Nanobody design against the Gilliamella Immunity MXAN-0049 protein domain-containing protein

Target sequence: MNEFEYYIIDRAGDKAYPLIGPQDDSFHTMMYPRTTTRIENPEMTNFKYCEPIPRKPVISDYFSEPESIVSKKIAEVLAPLDIKGIQLIPAEIETHTGDILEDYFYIHIYNYLKAVDREKSKCEADLYDPDSLAWIDRFELDRKVLEKIPLEERLVFKLIEFTTIHLYHKSVVDAIMAVNPQGVLFTKVEDWYF

Starting nanobody, numbered sequentially like the target: EVQLVESGGRLVRTGGSLRLSCAASGFSVIHYHMGWFRQAPGKEREVVAAILAYLGKKTHASFVKGRFTISRDNAKNTVYLQMNSLKPEDTAVYYCAAKAGSHGFGPEHFDYWGQGTQVTVSS

The predicted pose of the binder on its target:
């Protein structure tokens, strides 16, 4: 098994998959993506479909914004893996017709790694924050950083350098994709570009 | 219907400043990754700056070198590009664009585009 094979999660590009965002009056749903540590006593998160609404919307197993929200189908794969640094927090999604999709889960990731190999990557440092990248065209993960961390502690993580990039180890990706989910895309790090 | 309407492009002198505006309708700018692109005659369209959905992380192309700043006003549903220390090589049509998802920020990944606003920087 290649301990260093990672993928970036994203929504599938088909416009039939609706976009979602936090409900207007759900303060904690808006704030959880800004929280960098484990959330104590988390509350149900509440989302809604966002305009523009697809003409024939497909019910998706995955939504990417503001962070990953997954169906029960995916959540049931993740829960028994006991992945370090994530919490599965219940979520509800209001559709454009007012129906409530239940049995969804917000994946709160609080595992952060500074793991970009800047010498082997095409990227630009942030002018004001040395830990961040202002620009990332393509990147390689820093093997020297990852080697020092047991695999079970880096199955899923956010990049400190660009926190909207969420990395999944191949073992987790294979488990998710084995249930044939709709609406999710995993791209190998070496095939991903900004 | 989704619309993006740029404004504010004009002729300015080298060293001058300019603020571009992008008024959005048909969606809320907070829910989308918003970007400014530019295209000079005979060149490919290139990303200038982007502001990411929700948390509002800002990114700027290396050639900007701190001279341009992207921002958004959620209440006005408008995105801005503040352009300072303008150089003749900044002469281009500037486009506002929107995308969903975390795919790359090349022009092929953006779903909605404005018609552009011309910026001309004279010597």
């Amino acid at each position: 098994m290649n301990e260093f094979e990672y993928y970036i999660i994203d929504r599938a590009g088909d416009k039939a998959y609706p976009l979602i965002g936090p409900q207007d009056d759900s303060f904690h749903t808006m704030m959880y993506p800004r929280t960098t540590t484990r959330i104590e006593n988390p509350e149900m998160t509440n989302f809604k479909y966002c305009e523009p609404i697809p003409r024939k919307p497909v019910i998706s197993d995955y939504f990417s914004e503001p962070e990953s929200i997954v169906s029960k189908k995916i959540a049931e794969v993740l829960a028994p893996l006991d992945i370090k640094g994530i919490q599965l927090i219940p979520a509800e999604i209001e559709t454009h017709t007012g129906d409530i999709l239940e049995d969804y889960f917000y994946i709160h990731i609080y595992n952060y790694l500074k793991a970009v190999d800047r010498e082997k990557s095409k990227c630009e440092a942030d002018l004001y924050d040395p830990d961040s990248l202002a620009w990332i065209d393509r990147f390689e993960l820093d093997r020297k950083v990852l080697e020092k961390i047991p695999l079970e502690e880096r199955l899923v993580f956010k990049l400190i350098e660009f926190t909207t990039i969420h990395l999944y180890h191949k073992s987790v990706v294979d488990a998710i994709m084995a249930v044939n989910p709709q609406g999710v895309l995993f791209t190998k790090v070496e095939d991903w570009y900004f | 219907e989704v619309q993006l309407v740029e404004s504010g492009g004009r002729l300015v002198r080298t060293g001058g400043s300019l603020r571009l505006s992008c008024a959005a309708s048909g969606f809320s700018v907070i829910h989308y990754h918003m970007g400014w692109f530019r295209q000079a005659p005979g060149k490919e369209r290139e990303v200038v700056a982007a502001i990411l959905a929700y948390l509002g992380k800002k990114t700027h192309a290396s050639f900007v070198k701190g001279r341009f700043t992207i921002s958004r006003d959620n209440a006005k549903n408008t995105v801005y590009l503040q352009m300072n220390s303008l150089k003749p090589e900044d002469t281009a049509v500037y486009y506002c664009a929107a995308k969903a998802g975390s795919h790359g920020f090349g022009p092929e990944h953006f779903d909605y585009w404005g018609q552009g606003t011309q910026v001309t920087v004279s010597s």

Every structure and binding outcome here is a prediction, with no experimental measurement behind it.

1. Before I order F105M, is it predicted to hurt binding? Result: No, it is essentially neutral. Like the phenylalanine, Met105 in CDR3 rests against target Phe194, but it loses the backbone hydrogen bond there and the contact with target Trp135. The ring appears dispensable. The starting design remains the parent, the design that each variant is built from and compared with.

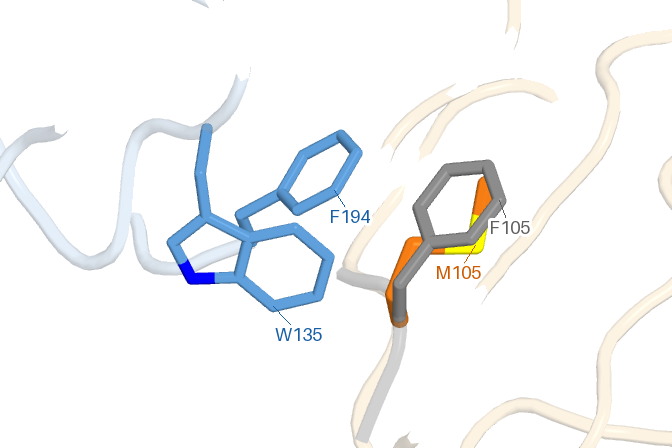
F105M near Trp135 and Phe194, with the old side chain gray, the new one orange and target residues blue. Each close-up shows one of several predicted models, with close polar atoms joined by dashes; the text follows the consensus of the predictions, so the two can differ.

2. Is the A53K, Y54F, F105L variant predicted to bind more tightly than the parent? Result: No, less tightly. In CDR2, Lys53 forms a salt bridge with target Glu65, but binder His33 loses its hydrogen bond to that residue. Binder Phe54 gives up hydrogen bonds to target Ile20 and Arg34, and Leu105 one to target Phe194. Together these losses may outweigh the new charge pair.

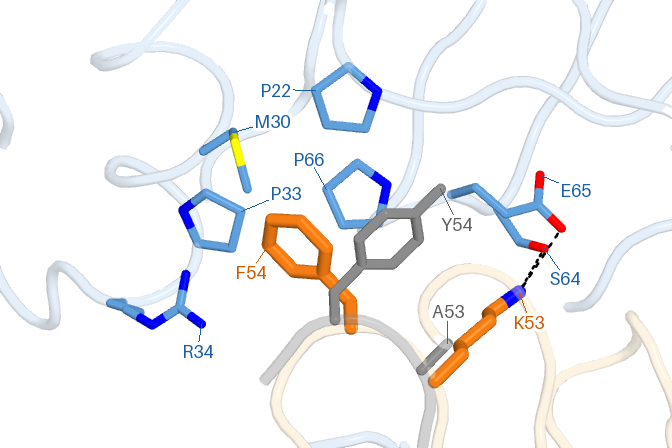
Y54F and A53K among target Pro22, Pro33, Ser64, Glu65 and Pro66.

3. What is the predicted verdict on Y32A with G101R: tighter, looser or the same? Result: Much looser. In the parent, CDR1 Tyr32 lies against target Leu19 and hydrogen-bonds to the Glu51 backbone, while CDR3 Gly101 only grazes the target. The variant cannot be placed reliably, so lost packing and crowding by arginine are only possible causes.

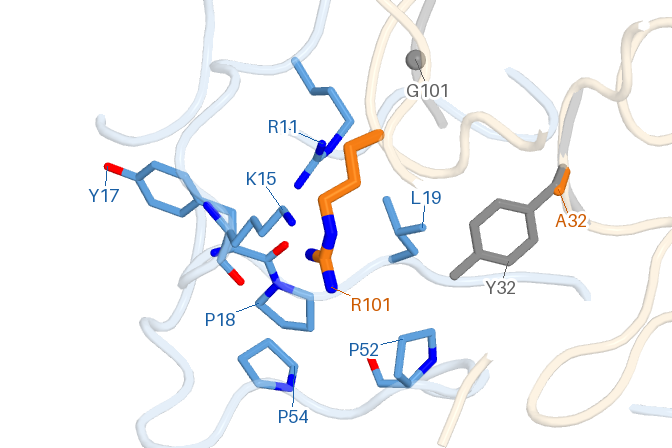
G101R and Y32A laid onto the parent's pose, near target Arg11, Leu19 and Pro52.

4. How does the L52F, L55E, G104R variant compare in predicted binding? Result: It probably matches the parent, which stays. CDR2 Phe52 adds target Phe162 to its Thr164 contact, and CDR3 Arg104 reaches target Thr187, Trp192 and Tyr193. CDR2 Glu55, however, loses leucine's packing against target Pro33 and Arg34. Gains and losses may cancel.

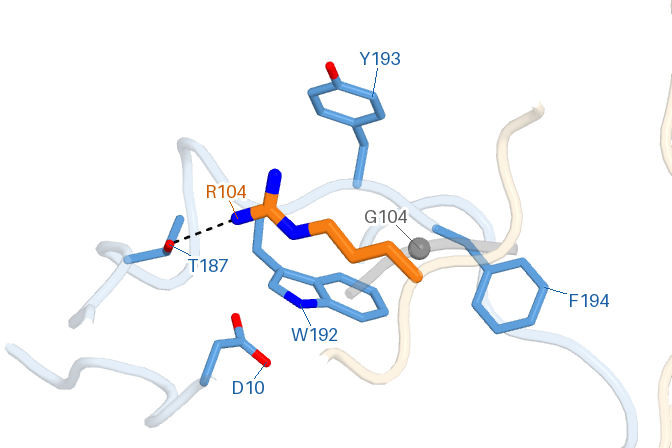
G104R beside target Thr187, Trp192 and Tyr193.

5. If I introduce Y54F, H103T and F105M, does predicted binding go down? Result: No, it holds steady. The hydroxyl of CDR3 Thr103 adds a hydrogen bond to target Asp10. Binder Phe54 and Met105 keep some packing but lose their hydrogen bonds, as do binder Tyr32 and His33. The parent is unchanged.

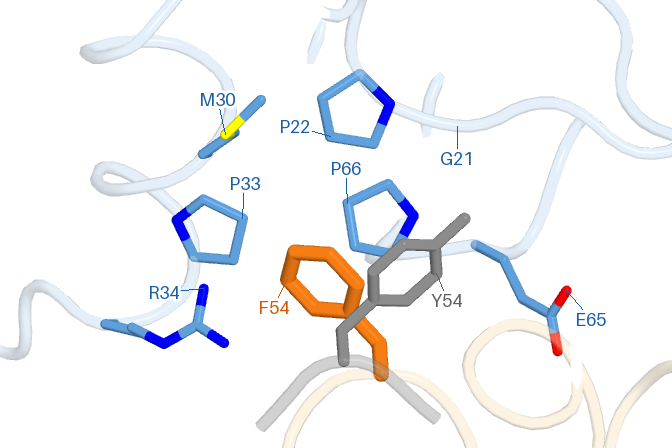
Y54F among target Pro22, Pro33, Arg34 and Pro66.

6. Before I order Y32V with T59W and H109W, should I expect binding to suffer? Result: Yes, predicted binding suffers badly. In the parent, Tyr32, CDR2 Thr59 and CDR3 His109 touch target Leu19, Phe162 and Tyr193, respectively. No dependable model of the variant complex emerges, so contacts cannot show whether the shorter valine or either bulky tryptophan is responsible.

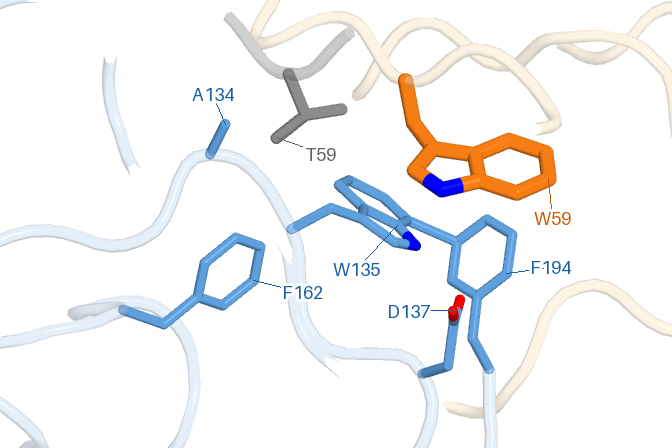
T59W near target Ala134, Trp135, Phe162 and Phe194.

7. Does the H33K, L52E, E108Y variant bind more tightly than the parent in the model? Result: No, less tightly. The parent's CDR1 His33 and CDR3 Glu108 hydrogen-bond to target Glu65 and Tyr193, respectively, and its Leu52 meets target Thr164. Burying a charge at binder position 52 could be costly, but the variant's placement is too uncertain to tell.

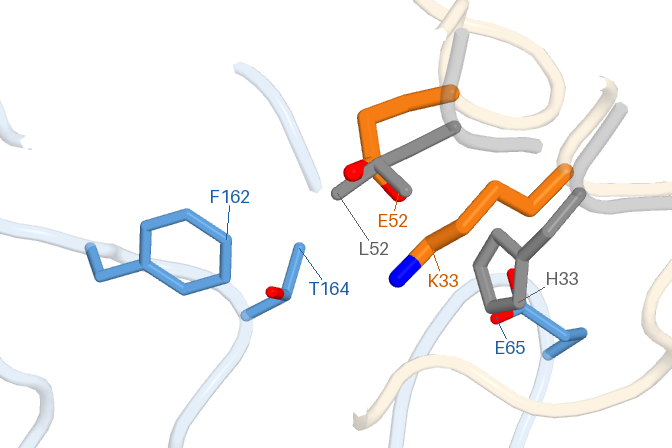
L52E and H33K near target Glu65, Phe162 and Thr164.

8. Tighter, looser or the same: what is predicted for H31T, L52F and G104R? Result: Much tighter. CDR1 Thr31 keeps the contact with target Cys50, and binder Phe52 spans target Phe162 and Thr164. Where glycine offered little, binder Arg104 lies along target Trp192 and Tyr193 and hydrogen-bonds to the latter's backbone. A ring and a flat guanidinium group plausibly suit these aromatic surfaces. Variant 4 has both yet only ties, so keeping Leu55, gaining Thr31 or both seem to matter. This variant becomes the parent.

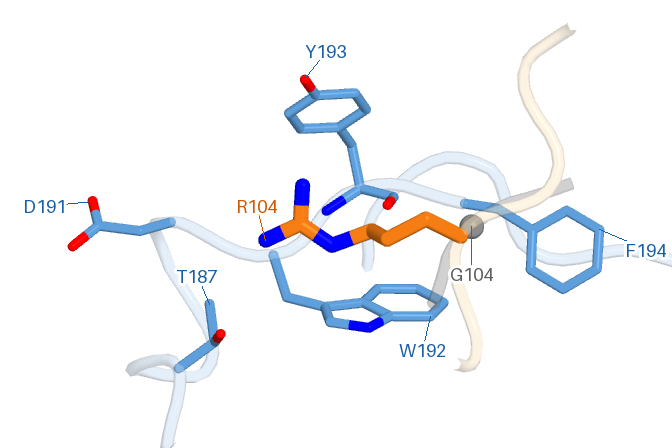
G104R beside target Trp192, Tyr193 and Phe194.

9. How do K57W, T59M and H103M affect predicted binding? Result: The variant probably falls far short of the parent. CDR2 Trp57 loses lysine's contact with target Phe162. Binder Met59 touches more aromatic residues but loses threonine's hydrogen bond to target Ala134, and binder Met103 loses histidine's side-chain hydrogen bonds to target Asp10 and Thr164. Nonpolar bulk seems a poor substitute for these bonds.

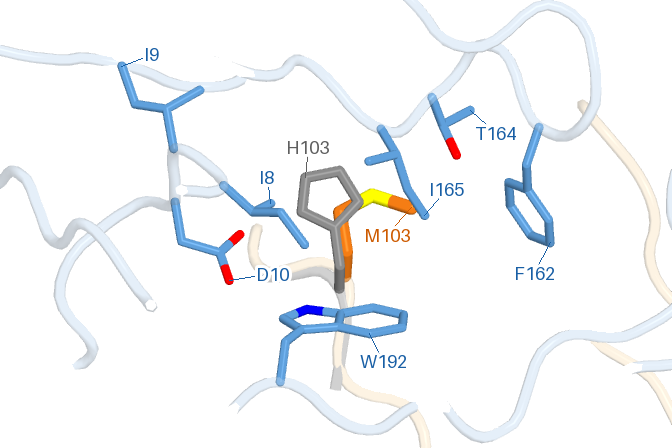
H103M among target Asp10, Thr164 and Trp192.

10. If I introduce S102G, does predicted binding drop? Result: No, it goes up. Both serine and glycine at this CDR3 position only brush target Asp10, but binder Ala100 now gains a backbone hydrogen bond to target Arg11. Glycine's flexibility may let the loop settle more favorably. The replacement is carried forward.

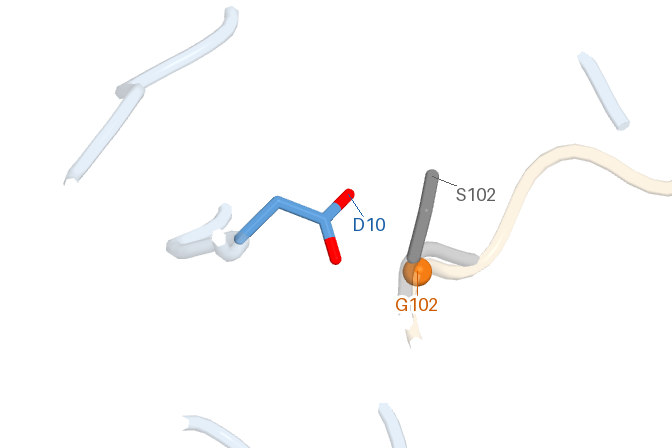
S102G next to target Asp10.

11. Before F52S, R104W and D111W go on the order sheet, are they predicted to hurt binding? Result: Yes, severely. Binder Ser52 loses the packing against target Phe162 and Thr164. Binder Trp104 still covers target Trp192 and Tyr193 but lacks arginine's hydrogen bonds, while CDR3 Trp111 meets target Lys15 as aspartate did, without the complementary charge. Any of these could contribute.

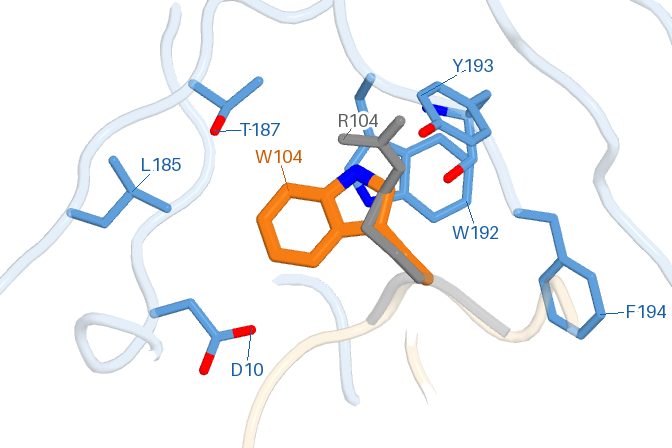
R104W beside target Thr187, Trp192 and Tyr193.

12. Is the F27Y, L55S, R104L variant expected to bind more tightly than the parent? Result: No, less tightly. CDR1 position 27 stays peripheral with either ring. Binder Ser55 no longer packs against target Pro33 and Arg34, and binder Leu104 merely skims target Trp192 and Tyr193, without hydrogen bonds. The two shortened side chains are the likelier causes.

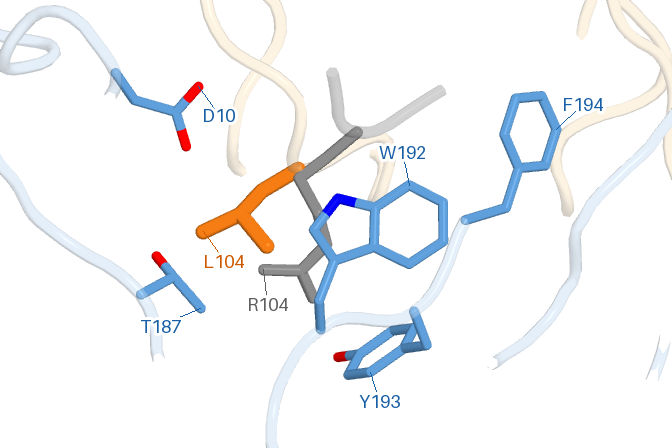
R104L near target Asp10, Thr187, Trp192 and Tyr193.

13. What is the computed verdict on A100G with H103T: tighter, looser or the same? Result: Tighter. CDR3 Gly100 gives up alanine's contact with target Leu19 but keeps its backbone bond to Arg11. Binder Thr103 loses histidine's contacts with target Thr164 and Ile165, but bonds to Asp10 through both backbone and side chain, and to Trp192. Binder His33 also gains a hydrogen bond to target Glu65. A compact polar residue may fit well at 103, though H103T also appears in neutral variant 5 and neither replacement is tested alone. Both enter the parent.

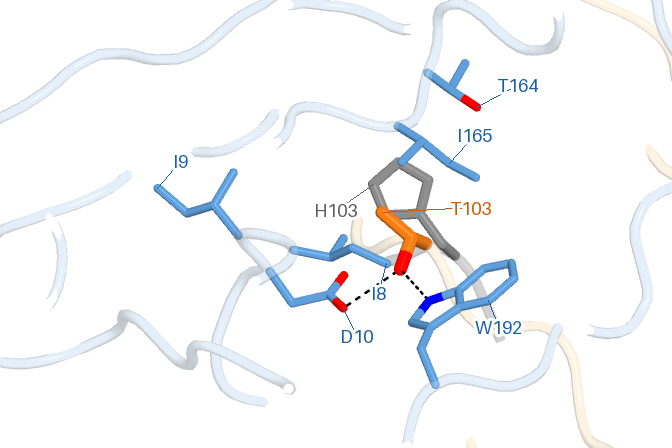
H103T among target Asp10, Thr164, Ile165 and Trp192.

14. How does the Y32M, Y54F, K57D variant fare in predicted binding? Result: It probably matches the parent, which is kept. Binder Met32 preserves tyrosine's packing against target Leu19 and Pro52. Binder Phe54 retains the ring contacts without the hydrogen bond to target Ile20, and binder Asp57 keeps target Thr164 but loses Phe162. Packing seems to matter more than either tyrosine hydroxyl.

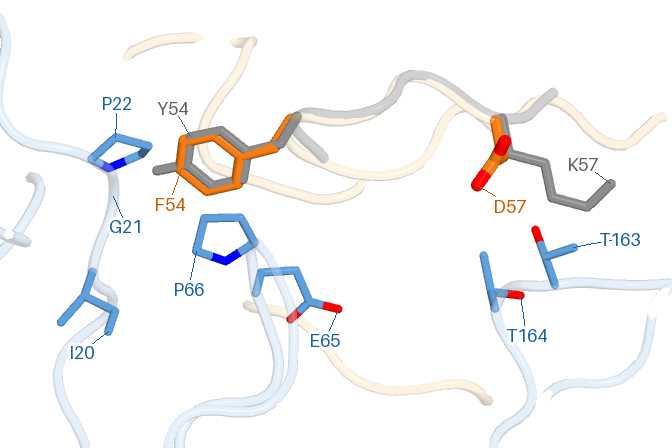
Y54F and K57D near target Ile20, Pro22, Pro66 and Thr164.

15. If I introduce L55V, G100K and G102R, does predicted binding go down? Result: Yes, it drops. Binder Val55 loses target Arg34, and binder Lys100 brings a positive charge close to target Arg11. Binder Arg102 gains hydrogen bonds to target Asp10, Tyr62 and Ser64, but neighboring Thr103 loses its bond to target Trp192, and Arg104 its packing there. Repulsion and a disturbed loop may outweigh the gains.

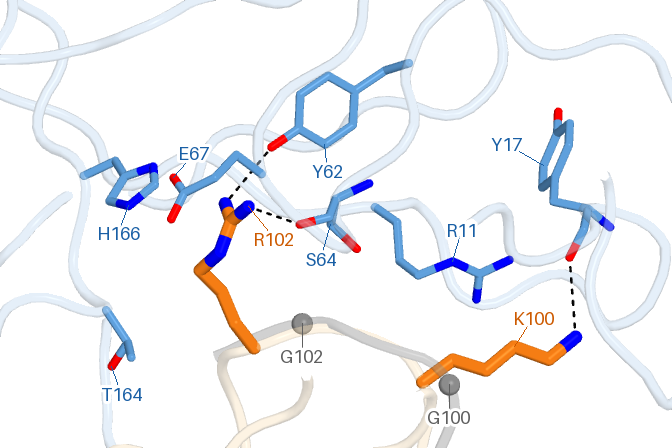
G102R and G100K among target Arg11, Tyr17, Tyr62 and Ser64.

16. Before I order T59S with R104S and F105T, should I expect weaker binding? Result: Yes, predicted binding suffers. Binder Ser59 keeps threonine's contacts, and binder Thr105 still touches target Phe194. Binder Ser104 bonds to the target Tyr193 backbone but loses arginine's other hydrogen bond and its packing against Trp192 and Tyr193. That loss is a plausible cause, though it is not isolated.

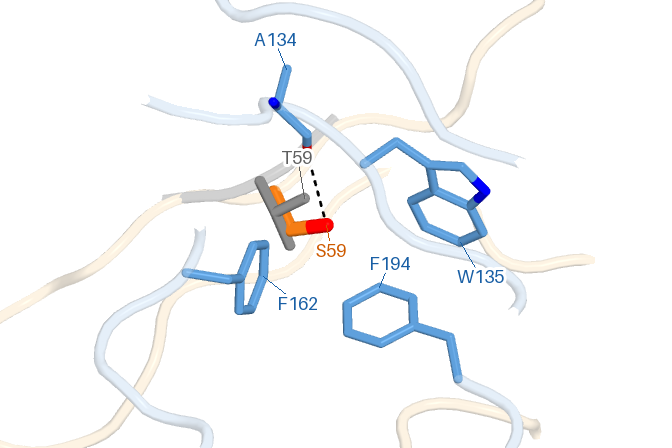
T59S near target Ala134, Phe162 and Phe194.

The best design overall is variant 13, which carries H31T, L52F, A100G, S102G, H103T and G104R. It is predicted to bind far better than the starting nanobody, with a confidently modelled interface.

Final sequence: EVQLVESGGRLVRTGGSLRLSCAASGFSVITYHMGWFRQAPGKEREVVAAIFAYLGKKTHASFVKGRFTISRDNAKNTVYLQMNSLKPEDTAVYYCAAKGGGTRFGPEHFDYWGQGTQVTVSS

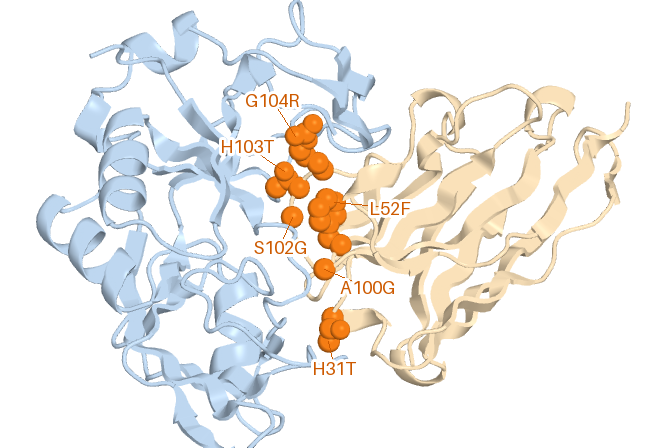
The final complex, with the target pale blue, the binder pale orange and side chains that differ from the start as orange spheres.

Against this target, the predictions favor a CDR3 with glycines at 100 to 102, a small hydrogen-bonding threonine at 103 facing target Asp10 and Trp192, and arginine at 104 to combine packing with hydrogen bonds at target Tyr193. Binder position 105 accepts phenylalanine or methionine against target Phe194.

In CDR2, they favor phenylalanine at 52 against target Phe162 and Thr164, an aromatic ring at 54 against target Pro22 and Pro66, leucine at 55 against target Pro33 and Arg34, and a hydroxyl at 59 for the target Ala134 backbone. In CDR1, tyrosine or methionine at 32 covers target Leu19, while His33 bonds to target Glu65.

The predictions argue against small residues at binder position 32, serine or glutamate at 52, shorter side chains at 55, bulk at 59, long positive side chains at 100 to 102, and replacing Arg104. These cautions are inferred from combined replacements, and S102G is the only predicted gain traced to a single change.